Designing a minibinder for a type I restriction-modification methyltransferase subunit

The target is the methyltransferase subunit of a type I restriction-modification system from Pasteurellaceae, possibly just one domain of it.

Target sequence: MTAQQDSSASLSQQQAFLKELDARLWTAAEPLRNQLSASDYKHIVLGLIFLKYISDSFTAHRKKLLT

Starting binder: NKALKKFYKILLKIQGLLINQFLEEADDEETEIIVKLLKEFSESDLKVYKALKKDDNKKASKLLEKAAKVTEKQFKIVDKVIEKEN

Here is the predicted structure of the unmutated complex.
């Protein structure tokens, strides 16, 4: 139970961590803009948008389950 | 090519961490579907990364295009699962 109760505080930390990782990933993508074709870079960006969409969607789902 | 390999290494790591966190945070049907889609996304990106490690940039670009098309379809699935089940 303690691990599950720590999950409430961990959930807030996980949300912050996921946002930080997402920002780091977008930052890592910035040099790619000048190194890839426009087509390849567009595909990279699409993947980033999807990853953020999944993360945000799960966060909203998680909050609903906890309420 | 070096920057792209670094990007994919970070991407794959984040995808794995997200999968583990989603499974630890919930075990309902919606979470299982989301995890399955994220695993498919990660597998597509792993193929790109493997091609990049072999310095096969043409194969990596082809696989990246295929991964992007899969991703477009997965947007609709995730949207439907979250909105429909919520």
């Amino acid at each position: 139970m303690t691990a599950q109760q720590d999950s409430s505080a961990s959930l807030s930390q996980q949300q912050a961590f996921l946002k930080e990782l997402d920002a780091r990933l977008w930052t890592a993508a910035e040099p790619l803009r000048n190194q890839l074709s426009a087509s390849d870079y567009k595909h990279i960006v699409l993947g980033l948008i999807f990853l953020k969409y999944i993360s945000d969607s799960f966060t909203a789902h998680r909050k609903k389950l906890l309420t | 090519n070096k920057a792209l390999k670094k990007f994919y290494k970070i991407l794959l790591k984040i995808q794995g961490l997200l999968i583990n966190q989603f499974l630890e945070e919930a075990d309902d049907e919606e979470t299982e579907i989301i995890v399955k889609l994220l695993k498919e996304f990660s597998e597509s990106d792993l193929k790109v990364y493997k091609a990049l490690k072999k310095d096969d940039n043409k194969k990596a670009s082809k696989l990246l295009e295929k991964a992007a098309k899969v991703t477009e379809k997965q947007f609709k699935i995730v949207d439907k699962v979250i909105e429909k089940e919520n």

Every structure and binding outcome here comes from computer prediction, and none has been measured.

1. What do L17E and F22M do to the starting design? In binder helix 1, L17 rests on target F17, and F22 on target I54 and F58. Prediction: binding is essentially unchanged. E17 only grazes target F17 and L21, while M22 keeps F58. The lost hydrophobic contact seems dispensable, and the starting design remains the current lead.

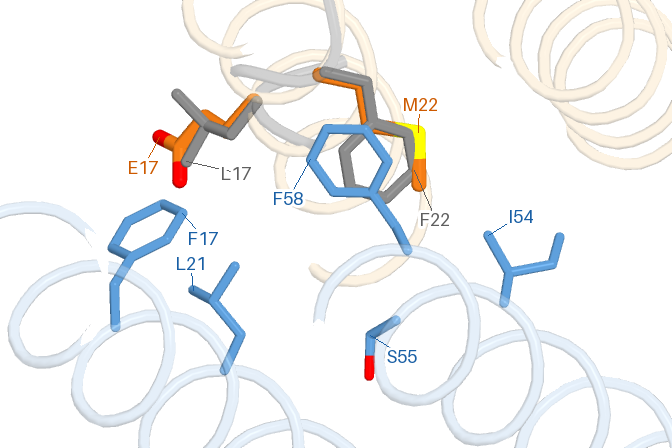
L17E and F22M near target F17, L21, I54 and F58, with old side chains gray, new ones orange and target residues blue. Each close-up shows one of several predicted models, with close polar atoms joined by dashes; the text counts only contacts that most of the models share.

2. How does the binder respond to E25R and E72Q? E25, in helix 1, touches target L11 and F58 and forms a salt bridge with R62. E72, in helix 3, contacts target L46. Prediction: the mutant binds more weakly. It cannot be placed reliably, so its contacts are unknown. Repulsion between R25 and target R62 is a plausible cause, though E72Q may contribute.

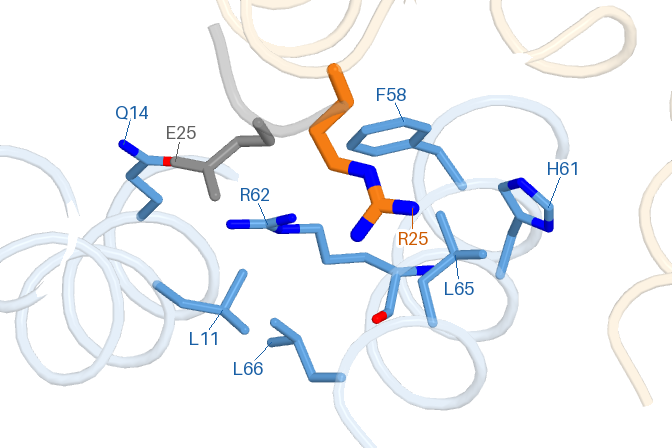
E25R near target F58 and R62, with the mutant overlaid on the earlier design's pose.

3. What if F22M is paired with F41R? F22 contacts target I54 and F58, while F41, in helix 2, lies against target G47, F50 and L51. Prediction: binding is improved, and this mutant becomes the current lead. M22 keeps both partners, R41 keeps only F50, and binder E85 gains a hydrogen bond to target H61. Losing aromatic packing does not readily explain the gain, and neither substitution can be credited alone.

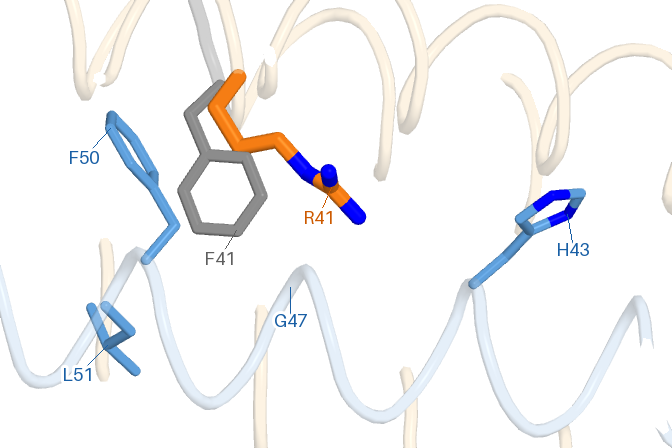
F41R beside target G47, F50 and L51.

4. What comes of A26G with L64W? Loop residue A26 touches target F58, and L64, in helix 3, meets target D40, H43 and I44. Prediction: the effect is negative. G26 nearly loses F58. W64 keeps all three partners, but neighboring E65 loses target H43. Glycine may loosen the loop, or tryptophan may crowd the site.

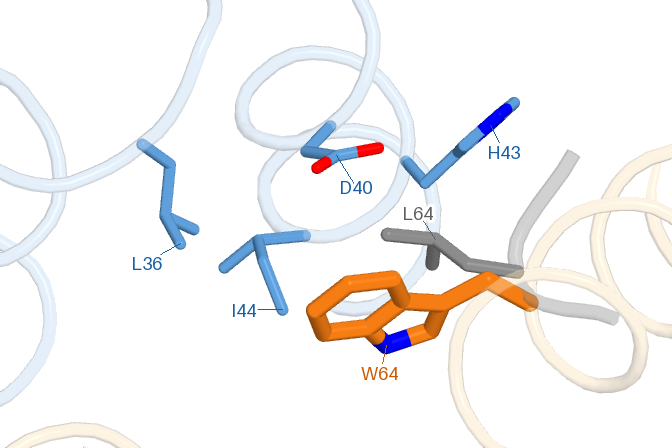
L64W beside target D40, H43 and I44.

5. How do L64M and E85N compare with the current lead? L64 sits on target D40, H43 and I44, and E85, late in helix 3, hydrogen-bonds to target H61. Prediction: binding stays about level, and the lead stands. M64 keeps the same partners, while N85 keeps the H61 bond and adds a backbone hydrogen bond with target K64. Both appear to do much the same job as the old residues.

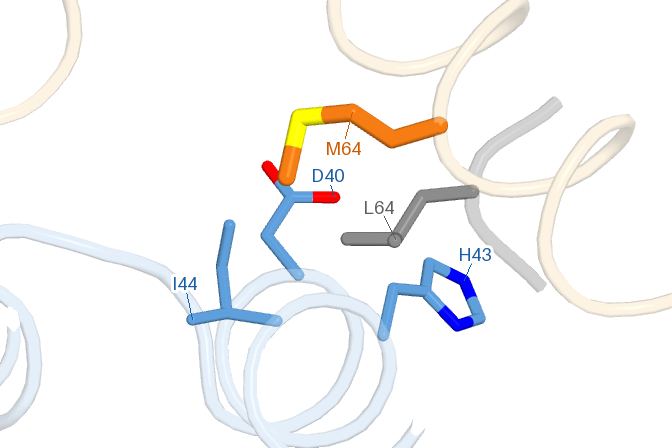
L64M against target D40, H43 and I44.

6. What happens with two tyrosines, A26Y and L38Y? A26 touches target F58, while L38, in helix 2, only brushes target L51 and I54. Prediction: this is a poorer binder. Y26 reaches target F58, R62 and L65, and Y38 meets F50, L51 and I54. However, binder E25 and D28 lose packing against target R62 and H61, so the rings may displace useful contacts.

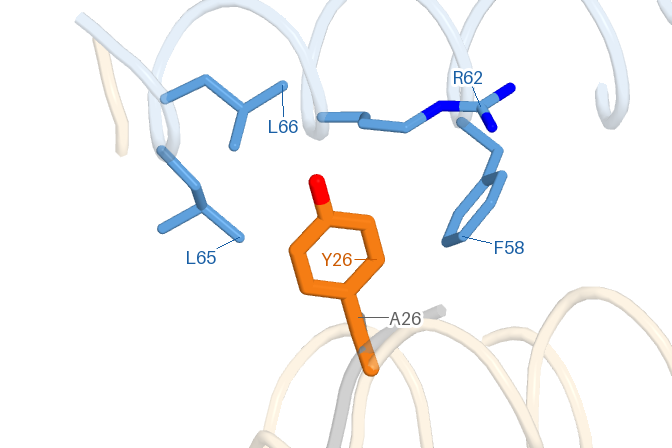
A26Y near target F58, R62 and L65.

7. What is the effect of F75M with E85N? F75, in helix 3, covers target L46, I49, F50 and Y53, and E85 bonds to target H61. Prediction: there is no appreciable change, and neither substitution is kept. M75 retains F50 and Y53, while N85 has no lasting target contact. The H61 bond seems optional, and a flexible hydrophobe may suffice at 75.

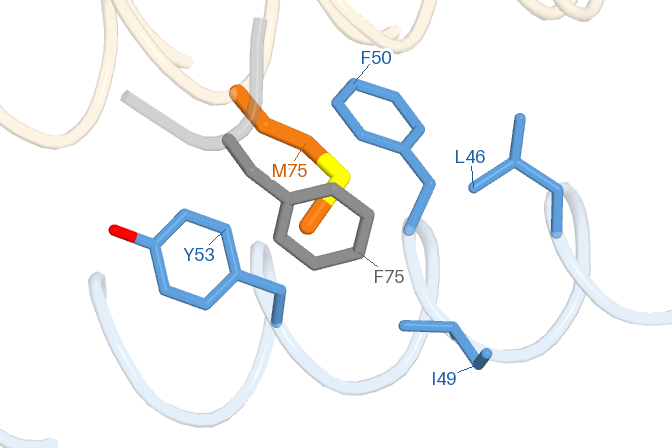
F75M beside target L46, I49, F50 and Y53.

8. Where do I14S, Q15E and I34M take the design? In helix 1, I14 contacts target L21, L25 and L51, and Q15 skims L51. In helix 2, I34 touches target I54. Prediction: the mutant binds more tightly and becomes the current lead. S14 keeps L21 and L25, E15 settles against L51, and M34 spans target I54, S57, F58 and H61. Methionine's reach is an appealing explanation, but the three substitutions are not tested separately.

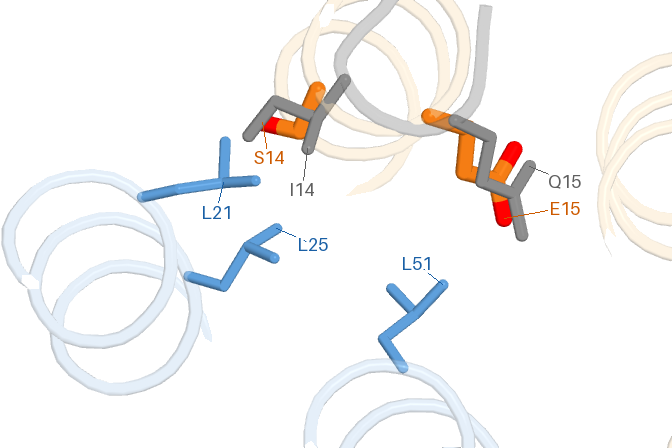
I14S and Q15E near target L21, L25 and L51.

9. What follows from F7R, E25K and L38F? F7, in helix 1, nestles among target A28, A29, L32, I44 and L48. E25 pairs with target R62, and L38 lightly touches target L51 and I54. Prediction: the mutant is far less likely to bind, by the model. No dependable pose emerges. A charge in the hydrophobic pocket and a lysine facing R62 are both plausible causes, while the role of F38 is unknown.

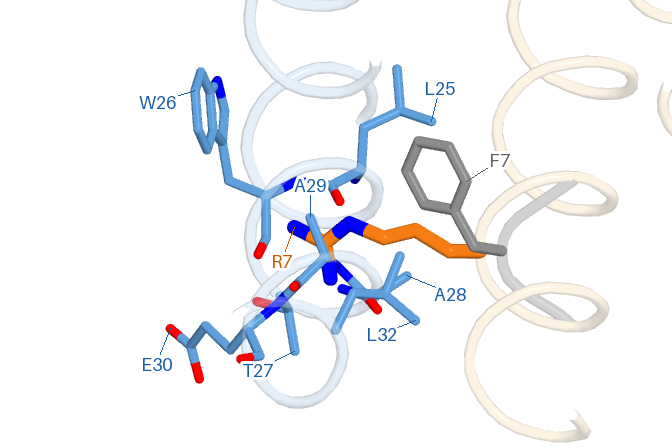
F7R near target A28, A29 and L32, with the mutant overlaid on the earlier design's pose.

10. How do F7I and F75Y fare? F7 bridges target A28, A29 and L32 to I44 and L48, while F75 covers target L46, I49, F50 and Y53. Prediction: binding is greatly reduced. Y75 keeps its partners and adds a hydrogen bond to the F50 backbone, but I7 misses I44 and L48. An underfilled pocket is the likelier cause, although the new hydroxyl could also carry a cost.

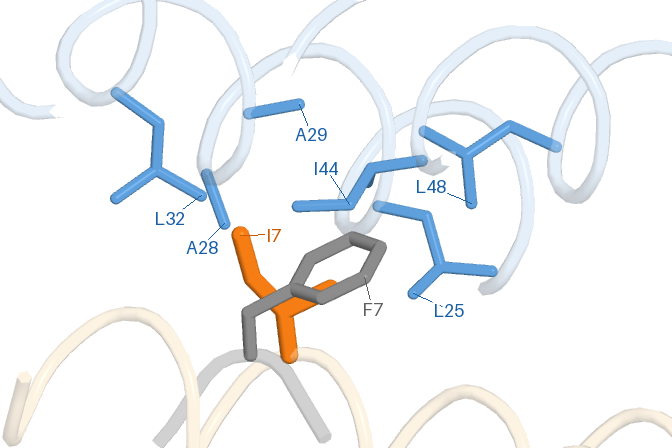
F7I among target A28, A29, L32, I44 and L48.

11. What about A26L with M34P? A26 now just grazes target F58 and L65, and M34 spans target I54, S57, F58 and H61. Prediction: the pair has a negative effect. L26 contacts target F58, H61, R62 and L65, but P34 retains only faint contact with I54. Proline gives up methionine's packing and probably disturbs helix 2.

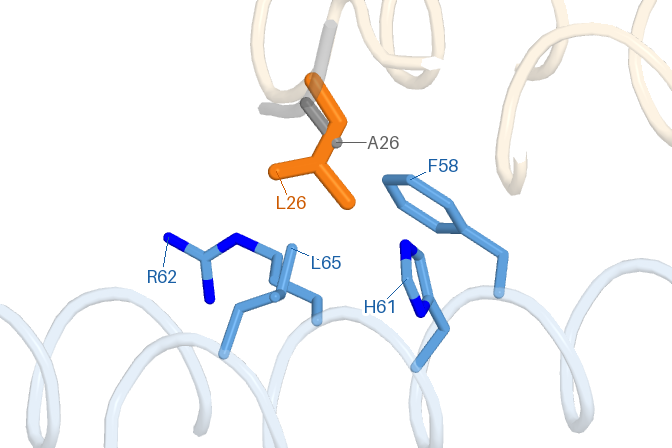
A26L near target F58, H61, R62 and L65.

12. Do Y8F and D28R make a difference? Y8, in helix 1, touches target I44, and loop residue D28 hydrogen-bonds to target H61. Prediction: the mutant binds more weakly. Both new residues keep those interactions, though binder E15, Q21 and E30 each lose a contact. The contacts give no clear cause, but a positive charge may be unwelcome near the target's R62 and K64.

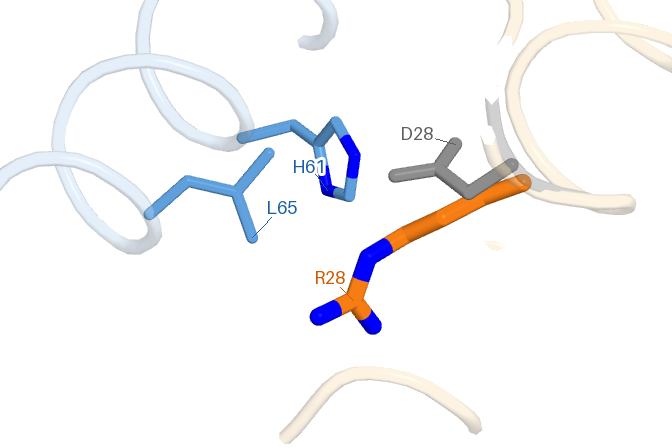
D28R beside target H61 and L65.

13. What results from A68L and E85D? In helix 3, A68 touches target H43, and E85 bonds to target H61 and K64. Prediction: binding is reduced. D85 keeps both bonds and L68 adds target L46, but binder L64 loses target I44. Since position 85 tolerates asparagine, crowding by L68 is the likelier explanation.

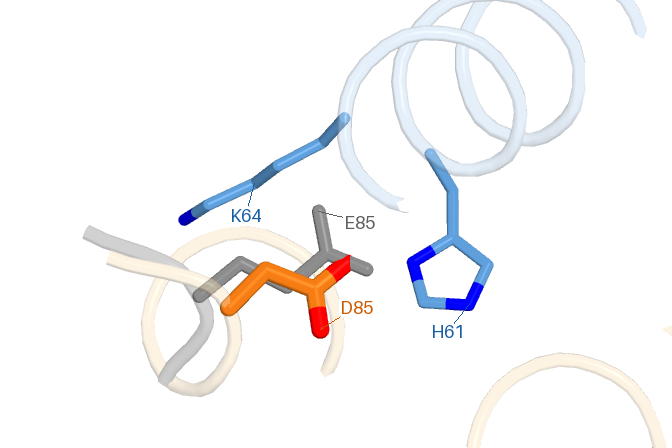
E85D near target H61 and K64.

14. What do L17E and L64M do together? L17 rests on target F17, and L64 on target D40, H43 and I44. Prediction: this is a better binder, and it becomes the current lead. M64 keeps D40 and I44. E17 keeps F17 and forms a salt bridge with target R24, which also gains a hydrogen bond from binder S14. This polar network may explain the gain. Both substitutions appeared earlier in neutral mutants, before S14 was present, so context seems to matter.

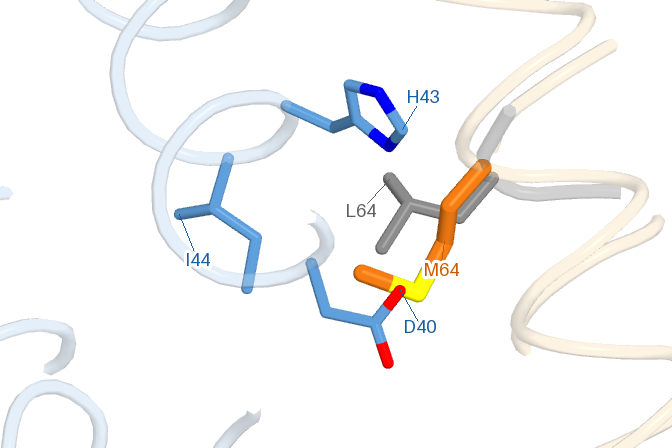
L64M beside target D40, H43 and I44.

15. How does the current lead take F7L and L18W? F7 occupies the pocket of target A28, A29, L32, I44 and L48. Binder L18, in helix 1, brushes target L18, L21, L51 and I54. Prediction: the effect is strongly negative. L7 misses L48, W18 contacts only target L18, and binder S14 loses its bond to target R24. Leucine may underfill the pocket, while tryptophan may shift helix 1.

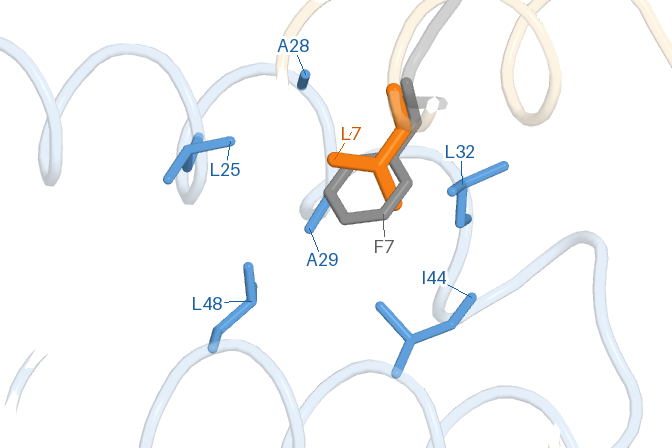
F7L among target A28, A29, L32, I44 and L48.

16. What changes with A3V, E25Q and E85Q? A3, early in helix 1, skims target P31, L32 and Q35. E25 pairs with target R62, and E85 bonds to target H61 and K64. Prediction: binding is about the same, so the lead stands. V3 sits more fully against its three neighbors, Q25 hydrogen-bonds to target S10 and R62, and Q85 makes no stable contact. Neutral hydrogen bonds can apparently replace the salt bridge.

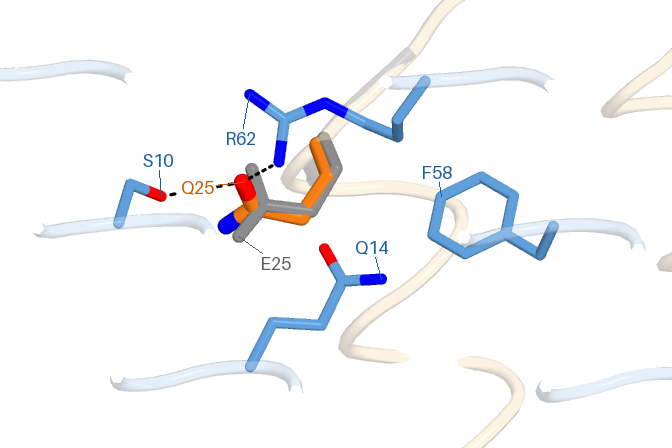
E25Q near target S10, F58 and R62.

17. What is the outcome of L11M with F75W? L11, in helix 1, touches target L25, and F75 covers target L46, I49, F50 and Y53. Prediction: the mutant is less likely to bind, by the model. M11 adds target L48 and L51, while W75 loses L46. M75 also lost L46 with no apparent penalty, so crowding by either new residue is the more plausible reason.

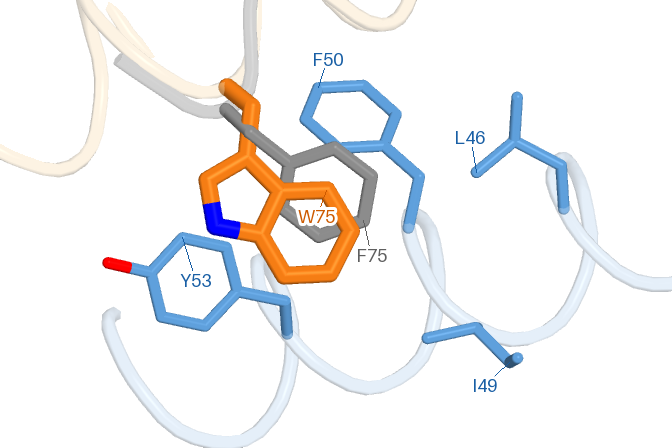
F75W beside target L46, I49, F50 and Y53.

The best design is mutant 14, carrying I14S, Q15E, L17E, F22M, I34M, F41R and L64M. It is predicted to bind much more tightly than the starting design, with a confidently modelled interface.

Final binder: NKALKKFYKILLKSEGELINQMLEEADDEETEIMVKLLKERSESDLKVYKALKKDDNKKASKLMEKAAKVTEKQFKIVDKVIEKEN

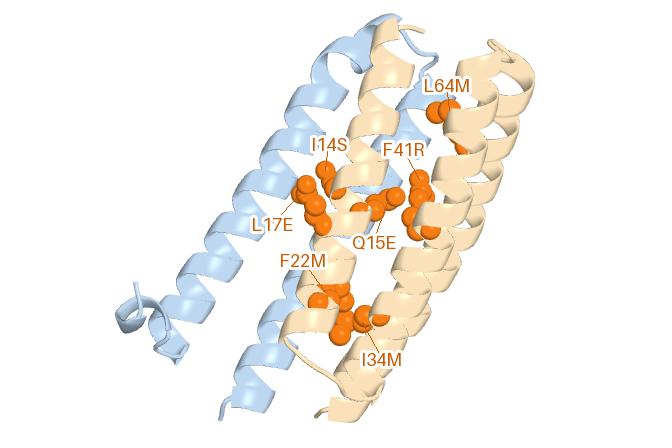
The final complex, with the target pale blue, the binder pale orange and side chains that differ from the start as orange spheres.

The predictions favor hydrophobic packing along the target's helices, bordered by polar partners for its basic residues. Because substitutions come in groups, each positional preference is an inference. Phenylalanine suits binder position 7, filling the pocket of target A28, A29, L32, I44 and L48; every mutant replacing it is a far poorer predicted binder. Phenylalanine at 75 covers target L46, I49, F50 and Y53, with methionine tolerated. Methionines at 22 and 34 fit around target I54 and F58, and methionine or leucine at 64 suits target D40 and I44.

Among the polar contacts, the model favors binder S14 and E17 facing target R24, glutamate or glutamine at 25 facing target R62, and aspartate at 28 beside target H61. Position 85 appears permissive. The predictions argue against positive charge at binder positions 7, 25 and 28, proline at 34, and added bulk at 18, 26, 38, 64, 68 and 75, even where a larger side chain touches more of the target.